User: How does a helical binder grip a site that mixes a glycine- and serine-containing loop, where backbone groups offer hydrogen bonds, with nonpolar side chains that favor burial? The target is the PTS fructose transporter subunit IIB from Bacillaceae.

Target sequence: MKQFKVLSICGSGTVTSTMVAEKVKEEMALRGISLTTNTGKPTEALSLAQTGQYDVVVHTSPLPEGDYGIPRISSISCLTGIGEEEFFDEVEETLKSLS

Starting minibinder: SNSSDDEEIKKVVDRLVSFFVLDVKDIIEKAKDDDDDDDDDDDDDEIFDEIEELIDFYIEILKYVFDDDDYDDVVKEFKDKVDDVIEEILKKR

The two are predicted to dock like this:
């Protein structure tokens, strides 16, 4: 089973940033998709993406302009509670398309 | 605005305030783990800077979620609740 690597970019504090990343990991696990997450700040997003270590970026904050080289999906729904199911569907579809 | 829109706004604001509270408490707790041989106000300045950045982040979320018609009221409600929470947390320091 392939384990995907997800970069979770959030401009909130450490507790909330960790929660957002864990929600993605837990929901994908319920859907049979194994992944690991790392968190980062918006200012780090481009440089982290360019390391080539990640399959997807999920982000609650606007991202700096640049060539990320990987898909980017807004995770703002994890904070607001609006449209979370659609967000998780998009993450699932995106990760499955990479395999 | 009508009562169902106001209720939905309130739910989002309250949710973001609850996340804000968790993050602020963590910021303050980590500041206590700092080296405190030098008990001056420099740590307080860093705490307030981090809290202000956090407030700005949640205001940006509210701007993304809510249209022009409700934005000013929603931001005001968030700021009022956040100010109350900050006062309460700092009172116990």
């Amino acid at each position: 089973m392939k384990q995907f690597k997800v970069l979770s970019i959030c401009g909130s504090g450490t507790v909330t940033s960790t929660m957002v990343a864990e929600k993605v990991k837990e929901e994908m696990a319920l859907r049979g998709i194994s992944l690991t997450t790392n968190t980062g700040k918006p200012t780090e997003a481009l440089s982290l993406a360019q390391t080539g270590q990640y399959d997807v970026v999920v982000h609650t904050s606007p991202l700096p302009e640049g060539d990320y080289g990987i898909p980017r999906i807004s995770s703002i729904s994890c904070l607001t509670g609006i449209g979370e199911e659609e967000f998780f569907d998009e993450v699932e579809e995106t990760l499955k398309s990479l395999s | 605005s009508n009562s169902s829109d106001d209720e939905e706004i309130k739910k989002v604001v309250d949710r973001l305030v609850s996340f804000f509270v968790l993050d602020v408490k963590d910021i303050i707790e980590k500041a206590k783990d700092d080296d405190d041989d030098d008990d001056d106000d420099d740590d307080d300045d860093e705490i307030f800077d981090e809290i202000e950045e956090l407030i700005d982040f949640y205001i940006e979320i509210l701007k993304y979620v809510f249209d022009d018609d409700d934005y000013d009221d929603v931001v005001k409600e968030f700021k009022d609740k956040v100010d109350d929470v900050i006062e309460e947390i700092l009172k116990k320091r």

Expert: It has to balance polar and nonpolar contacts, here across two helices. All structures and binding outcomes in this discussion are computed, not measured. Each variant is compared with the parent, the best design so far.

User: Is it correct to say that the L16W, D23L, L54Y, F57T variant outperforms the parent?

Expert: No, it is predicted to underperform badly. In the parent, binder Asp23 hydrogen-bonds to the target's Gly13, Val15 and Thr16, which a leucine side chain cannot do. Binder Leu16 and Phe57 rest against target Leu79, and Leu54 against target Ser12. The variant has no reliable modelled placement, so blame cannot be assigned.

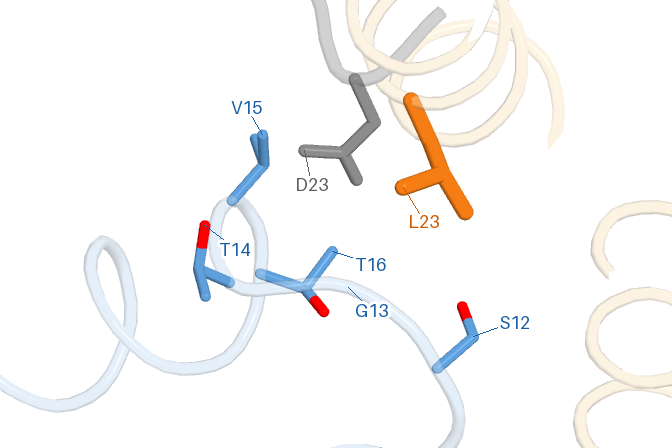
D23L beside target Ser12 through Thr16, with the old side chain gray, the new one orange and target residues blue. These views use one predicted model apiece and draw its polar contacts as dashes; a bond that most other predictions lack is treated as absent in the text.

User: How's binding affected by L54D and I61V?

Expert: Hardly at all, by prediction. Binder Asp54 trades contact with target Ser12 for a hydrogen bond to the Gly13 backbone. The shorter Val61 keeps target Ile76 but loses Leu79. Gains and losses may cancel.

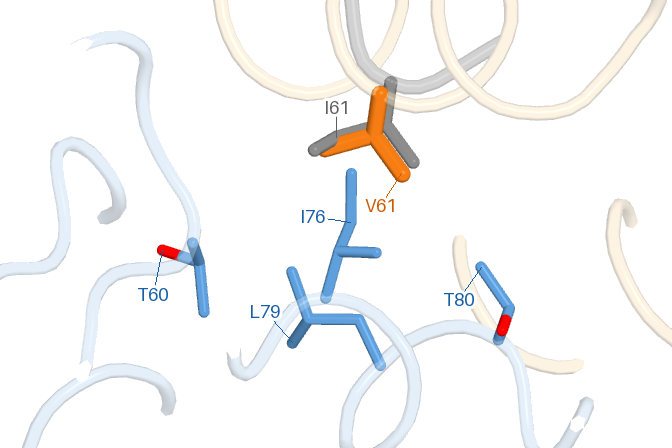
I61V with target Thr60, Ile76, Leu79 and Thr80.

User: Do F19R, D23N, K30N and E60M weaken the interaction?

Expert: Yes, the predicted weakening is large. Binder Arg19 sits near target Lys23, a like charge, and takes over the bonds that binder Arg15 makes to the target's Cys78 and Leu79 backbone. Binder Asn23 bonds to target Thr16 but loses aspartate's backbone bonds, plausibly a costly change. Asn30 has no lasting contact, while Met60 reaches target Pro62.

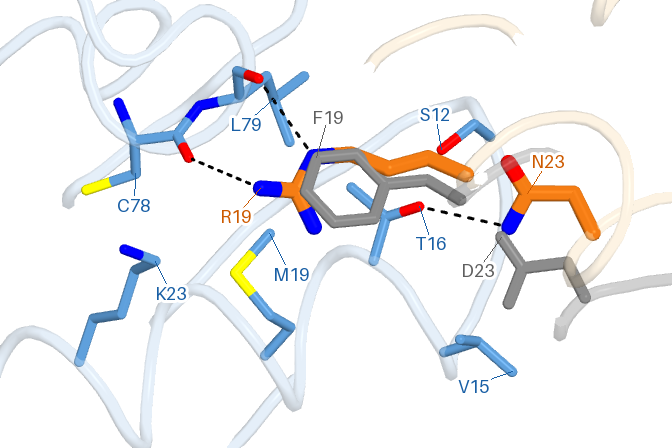
F19R and D23N near target Thr16, Met19, Lys23, Cys78 and Leu79.

User: Do E8T and L54E make this a better binder?

Expert: No, it is predicted to be no different. Binder Glu54 keeps target Ser12 and bonds to the Gly13 backbone, while Thr8 only grazes target Ile82. Binder Arg15 gains a salt bridge to target Glu84, but Phe19 loses target Thr16 and Asp23 loses its Gly13 bond.

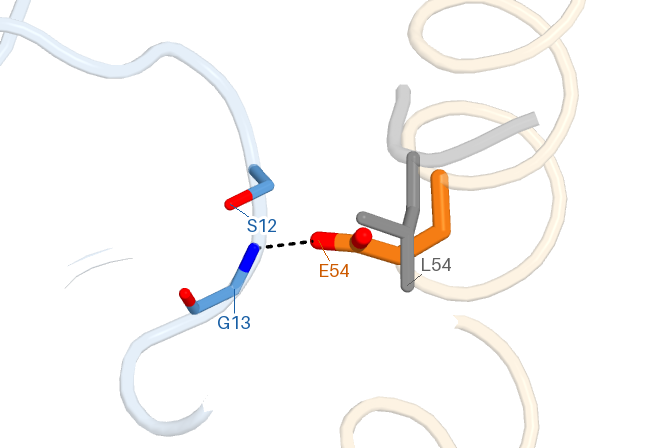
L54E with target Ser12 and Gly13.

User: What is your best estimate: do R15L and L22V strengthen, weaken or preserve binding?

Expert: They weaken it greatly, by this prediction, and no dependable complex emerges. Binder Leu22 contacts only target Val15, whereas Arg15 lies along target Leu79 to Gly81 and bonds to the Cys78 and Leu79 backbone. Leucine cannot donate those bonds, making R15L the likelier cause.

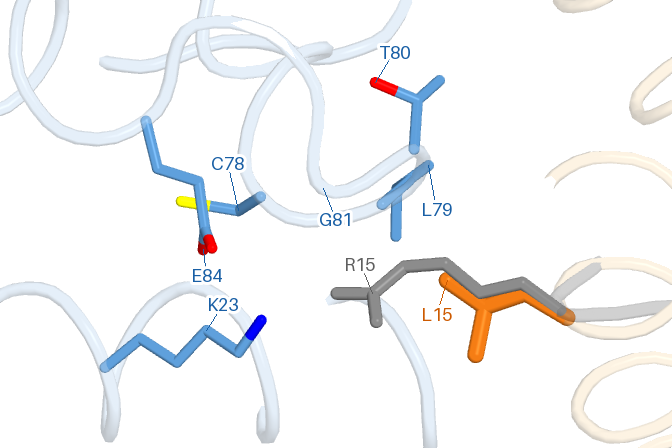
R15L with target Lys23, Cys78 through Gly81, and Glu84.

User: Is binding diminished in the Y58R, I61F variant?

Expert: Yes, sharply in the model. Binder Arg58 bonds to target Thr16, which tyrosine merely brushes. Phe61 keeps target Ile76 but leaves Leu79 for His59 through Pro62. Binder Phe19, Asp23 and Leu54 all lose contacts, suggesting that the new side chains shift the binder's seating.

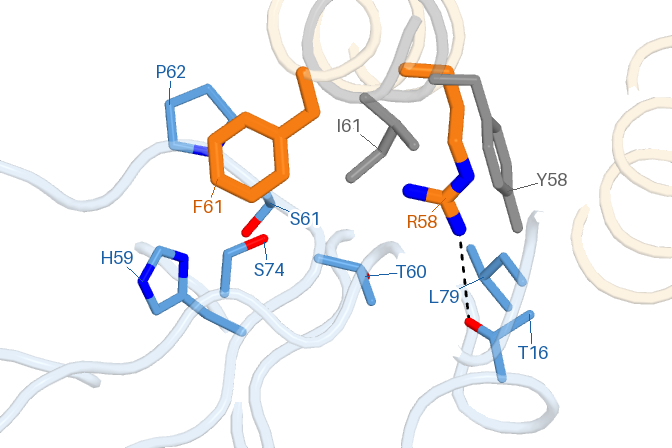
I61F and Y58R near target Thr16, His59 through Pro62, and Leu79, with the old binder laid onto the new pose.

User: Would it be correct to say that R15L, F19V, D26S and Y64H improve on the parent?

Expert: No, the prediction falls far below it, without a trustworthy arrangement. Binder Arg15's bonding group disappears again, along with Phe19's ring against target Thr16, Met19 and Leu79. The parent's Asp26 and Tyr64, which touch target Val15 and Ile76 respectively, also change, so the causes are entangled.

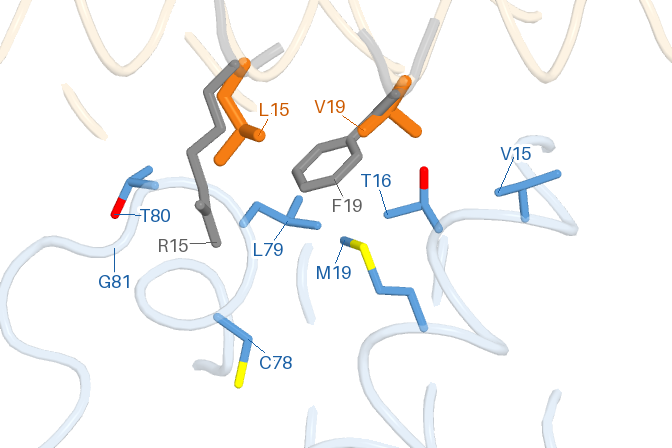
R15L and F19V near target Thr16, Met19 and Cys78 through Gly81.

User: How's binding affected by F19W, L22N, K30E and L54D?

Expert: It isn't, really, in the prediction. Binder Trp19 covers the same target residues as phenylalanine, reaches Lys23 and bonds to the Leu79 backbone. Asn22 still meets target Val15, Glu30 loses a faint contact with target Thr14, and Asp54 bonds to target Gly13. Binder Asp23 loses some backbone bonds, perhaps offsetting the gains.

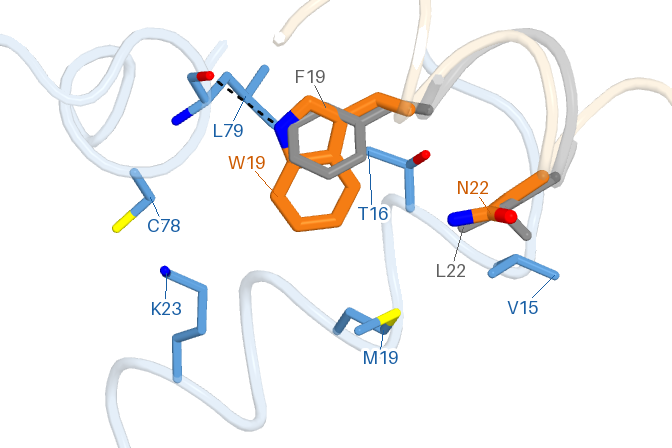
F19W and L22N near target Val15, Thr16, Met19, Lys23 and Leu79.

User: Do R15E and L54F weaken the interaction?

Expert: Yes, severely by prediction, leaving no credible pose. Glutamate at binder position 15 might seem to suit nearby target Lys23, but it cannot donate hydrogen bonds to backbone carbonyls. Phe54 also adds bulk where leucine meets target Ser12, so either edit could contribute.

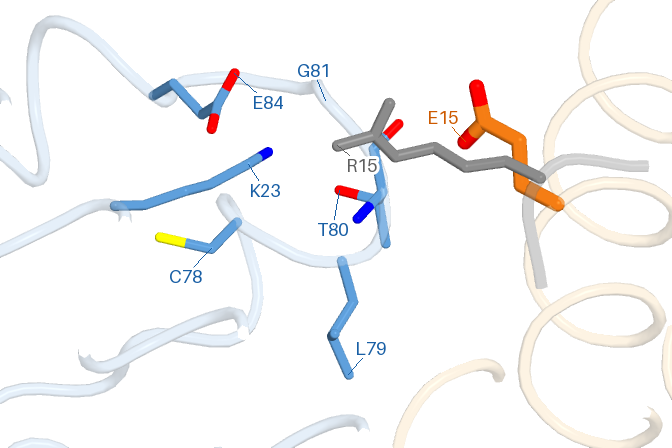
R15E with target Lys23, Cys78 through Gly81, and Glu84.

User: Do L22A and E60Q make this a better binder?

Expert: No, its expected binding is about the same. Binder Ala22 still touches target Val15, so leucine's length seems unnecessary. Gln60 adds contact with target Pro62, without evident benefit.

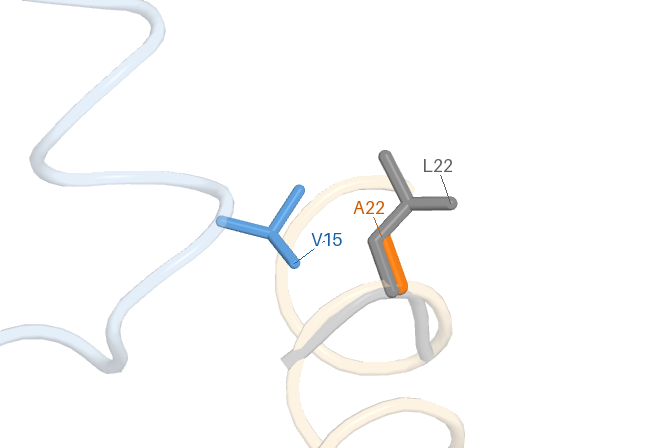
L22A with target Val15.

User: Would you estimate that S4Y, L22A, E60Y and Y64E strengthen, weaken or preserve binding?

Expert: They strengthen it, by the computed estimate, and this variant becomes the parent. Binder Tyr4 reaches target Ile82, and Tyr60 covers target Pro62 and Ile76, where the old residues have no steady partners. Ala22 and Glu64 retain target Val15 and Ile76 respectively. Rings covering nonpolar surface plausibly explain the gain, though no edit is isolated.

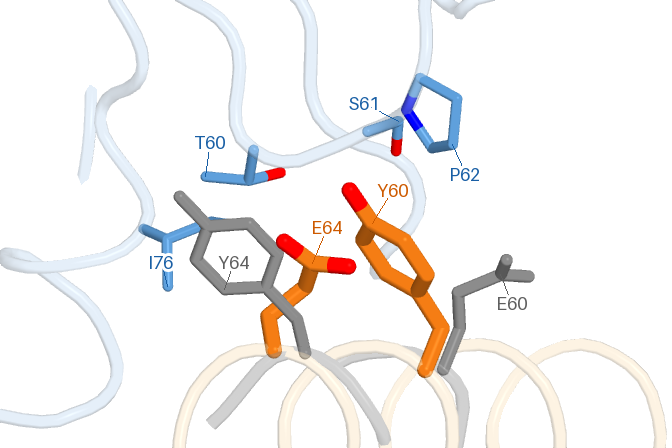
E60Y and Y64E with target Thr60, Ser61, Pro62 and Ile76.

User: Is binding diminished in the F19N, D41E variant?

Expert: No, predicted binding holds. Binder Asn19 gives up target Met19 and Leu79 but keeps Thr16, and position 41 stays off the interface. Binder Arg15 moves its backbone bonding to target Thr80, while Asp23 and Tyr58 gain bonds to target Ser12, possibly compensating for the ring.

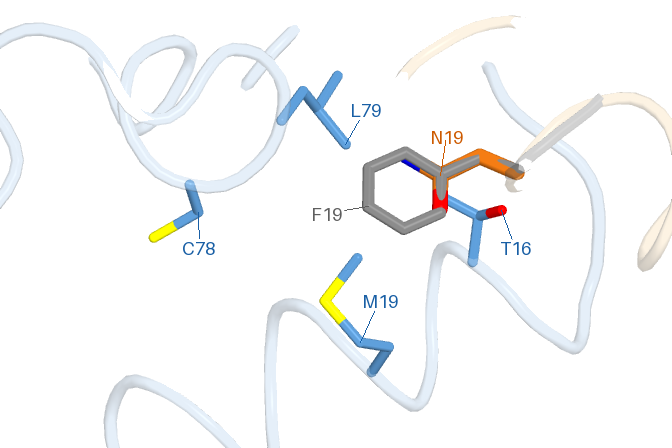
F19N with target Thr16, Met19, Cys78 and Leu79.

User: Is it correct to say that the D23S, F57T variant outperforms the parent?

Expert: No, it is predicted to underperform. Binder Ser23 bonds to the target's Ser12 backbone instead of Gly13, Val15 and Thr16. Thr57 bonds to target Gly11 but loses phenylalanine's contacts with Thr60 and Leu79. The smaller side chains seem unable to span the same surface.

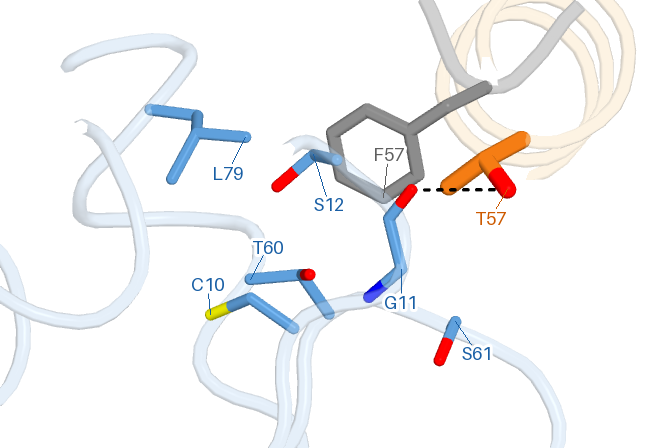
F57T with target Cys10 through Ser12, Thr60, Ser61 and Leu79.

User: How's binding affected by F19N and I61V?

Expert: Very little, as modelled. Binder Asn19 again keeps only target Thr16, and Val61 just skims target Ile76, Leu79 and Thr80. Both positions apparently tolerate some lost packing, perhaps helped by binder Asp23 bonding to target Ser12.

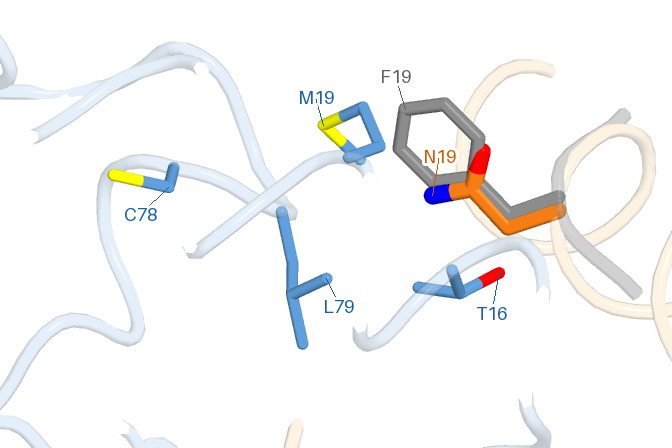
F19N beside target Thr16, Met19, Cys78 and Leu79.

User: Do D23N, L54M, Y60H and I61W weaken the interaction?

Expert: Yes, the computed loss is large. Binder Asn23 no longer bonds to target Gly13 or Thr16, His60 loses target Ile76, and Met54 keeps target Ser12. Trp61 adds contacts with target Thr60 and Thr80, but binder Phe57 loses that same Thr60, suggesting crowding.

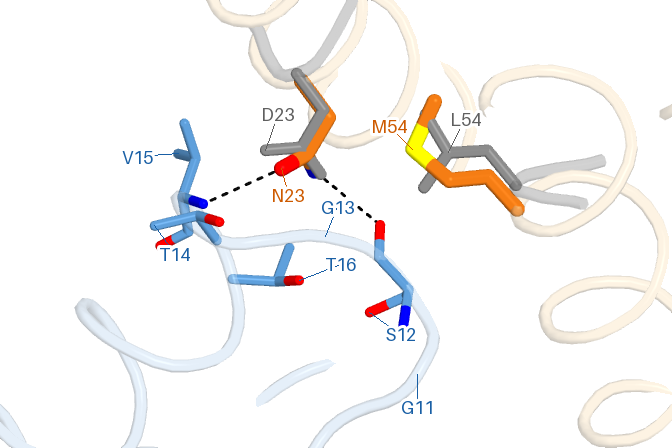
D23N and L54M with target Gly11 through Thr16.

User: Do V65Q and V74A make this a better binder?

Expert: Yes, they are predicted to, and both are kept. Binder Gln65 preserves valine's contact with target Thr80, adds a hydrogen bond to it and reaches Ile82. Position 74 has no steady target contact either way, so glutamine is the likelier contributor, though an indirect effect of alanine remains possible.

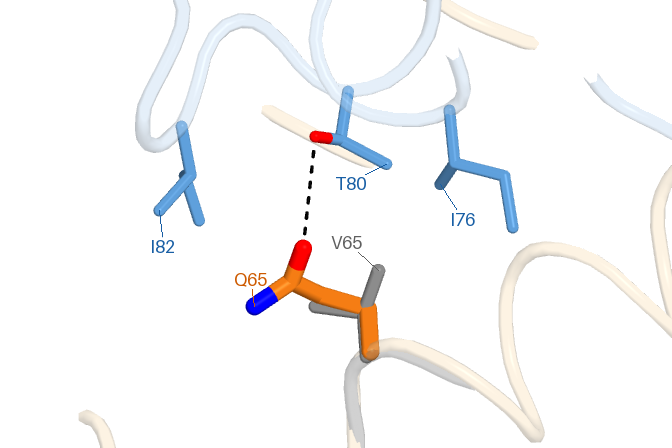
V65Q with target Ile76, Thr80 and Ile82.

User: Which design comes out best, and what does this target want?

Expert: That last variant is predicted best, carrying S4Y, L22A, E60Y, Y64E, V65Q and V74A.

Final sequence: SNSYDDEEIKKVVDRLVSFFVADVKDIIEKAKDDDDDDDDDDDDDEIFDEIEELIDFYIYILKEQFDDDDYDDAVKEFKDKVDDVIEEILKKR

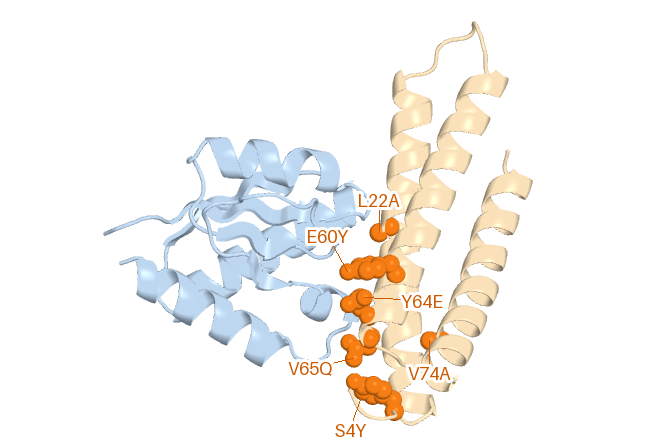
The final complex, target pale blue and binder pale orange, with side chains that differ from the start as orange spheres.

The predictions favor keeping binder Arg15 against the target backbone around Leu79, Asp23 against target Gly13 through Thr16, and Phe57 bridging target Gly11 and Leu79. Every variant replacing one of these fares worse, though always alongside other edits.

Around that core, they favor binder tyrosines at 4 and 60, over target Ile82 and Pro62, and a glutamine at 65 that can bond to target Thr80. Binder position 19 accepts phenylalanine, tryptophan or asparagine, 22 can be small, and 54 accepts leucine or an acid. Position 61 suits isoleucine or valine. Aromatics at binder 54 or 61, and arginine or valine at 19, appear only in variants with much weaker predicted binding and are best avoided.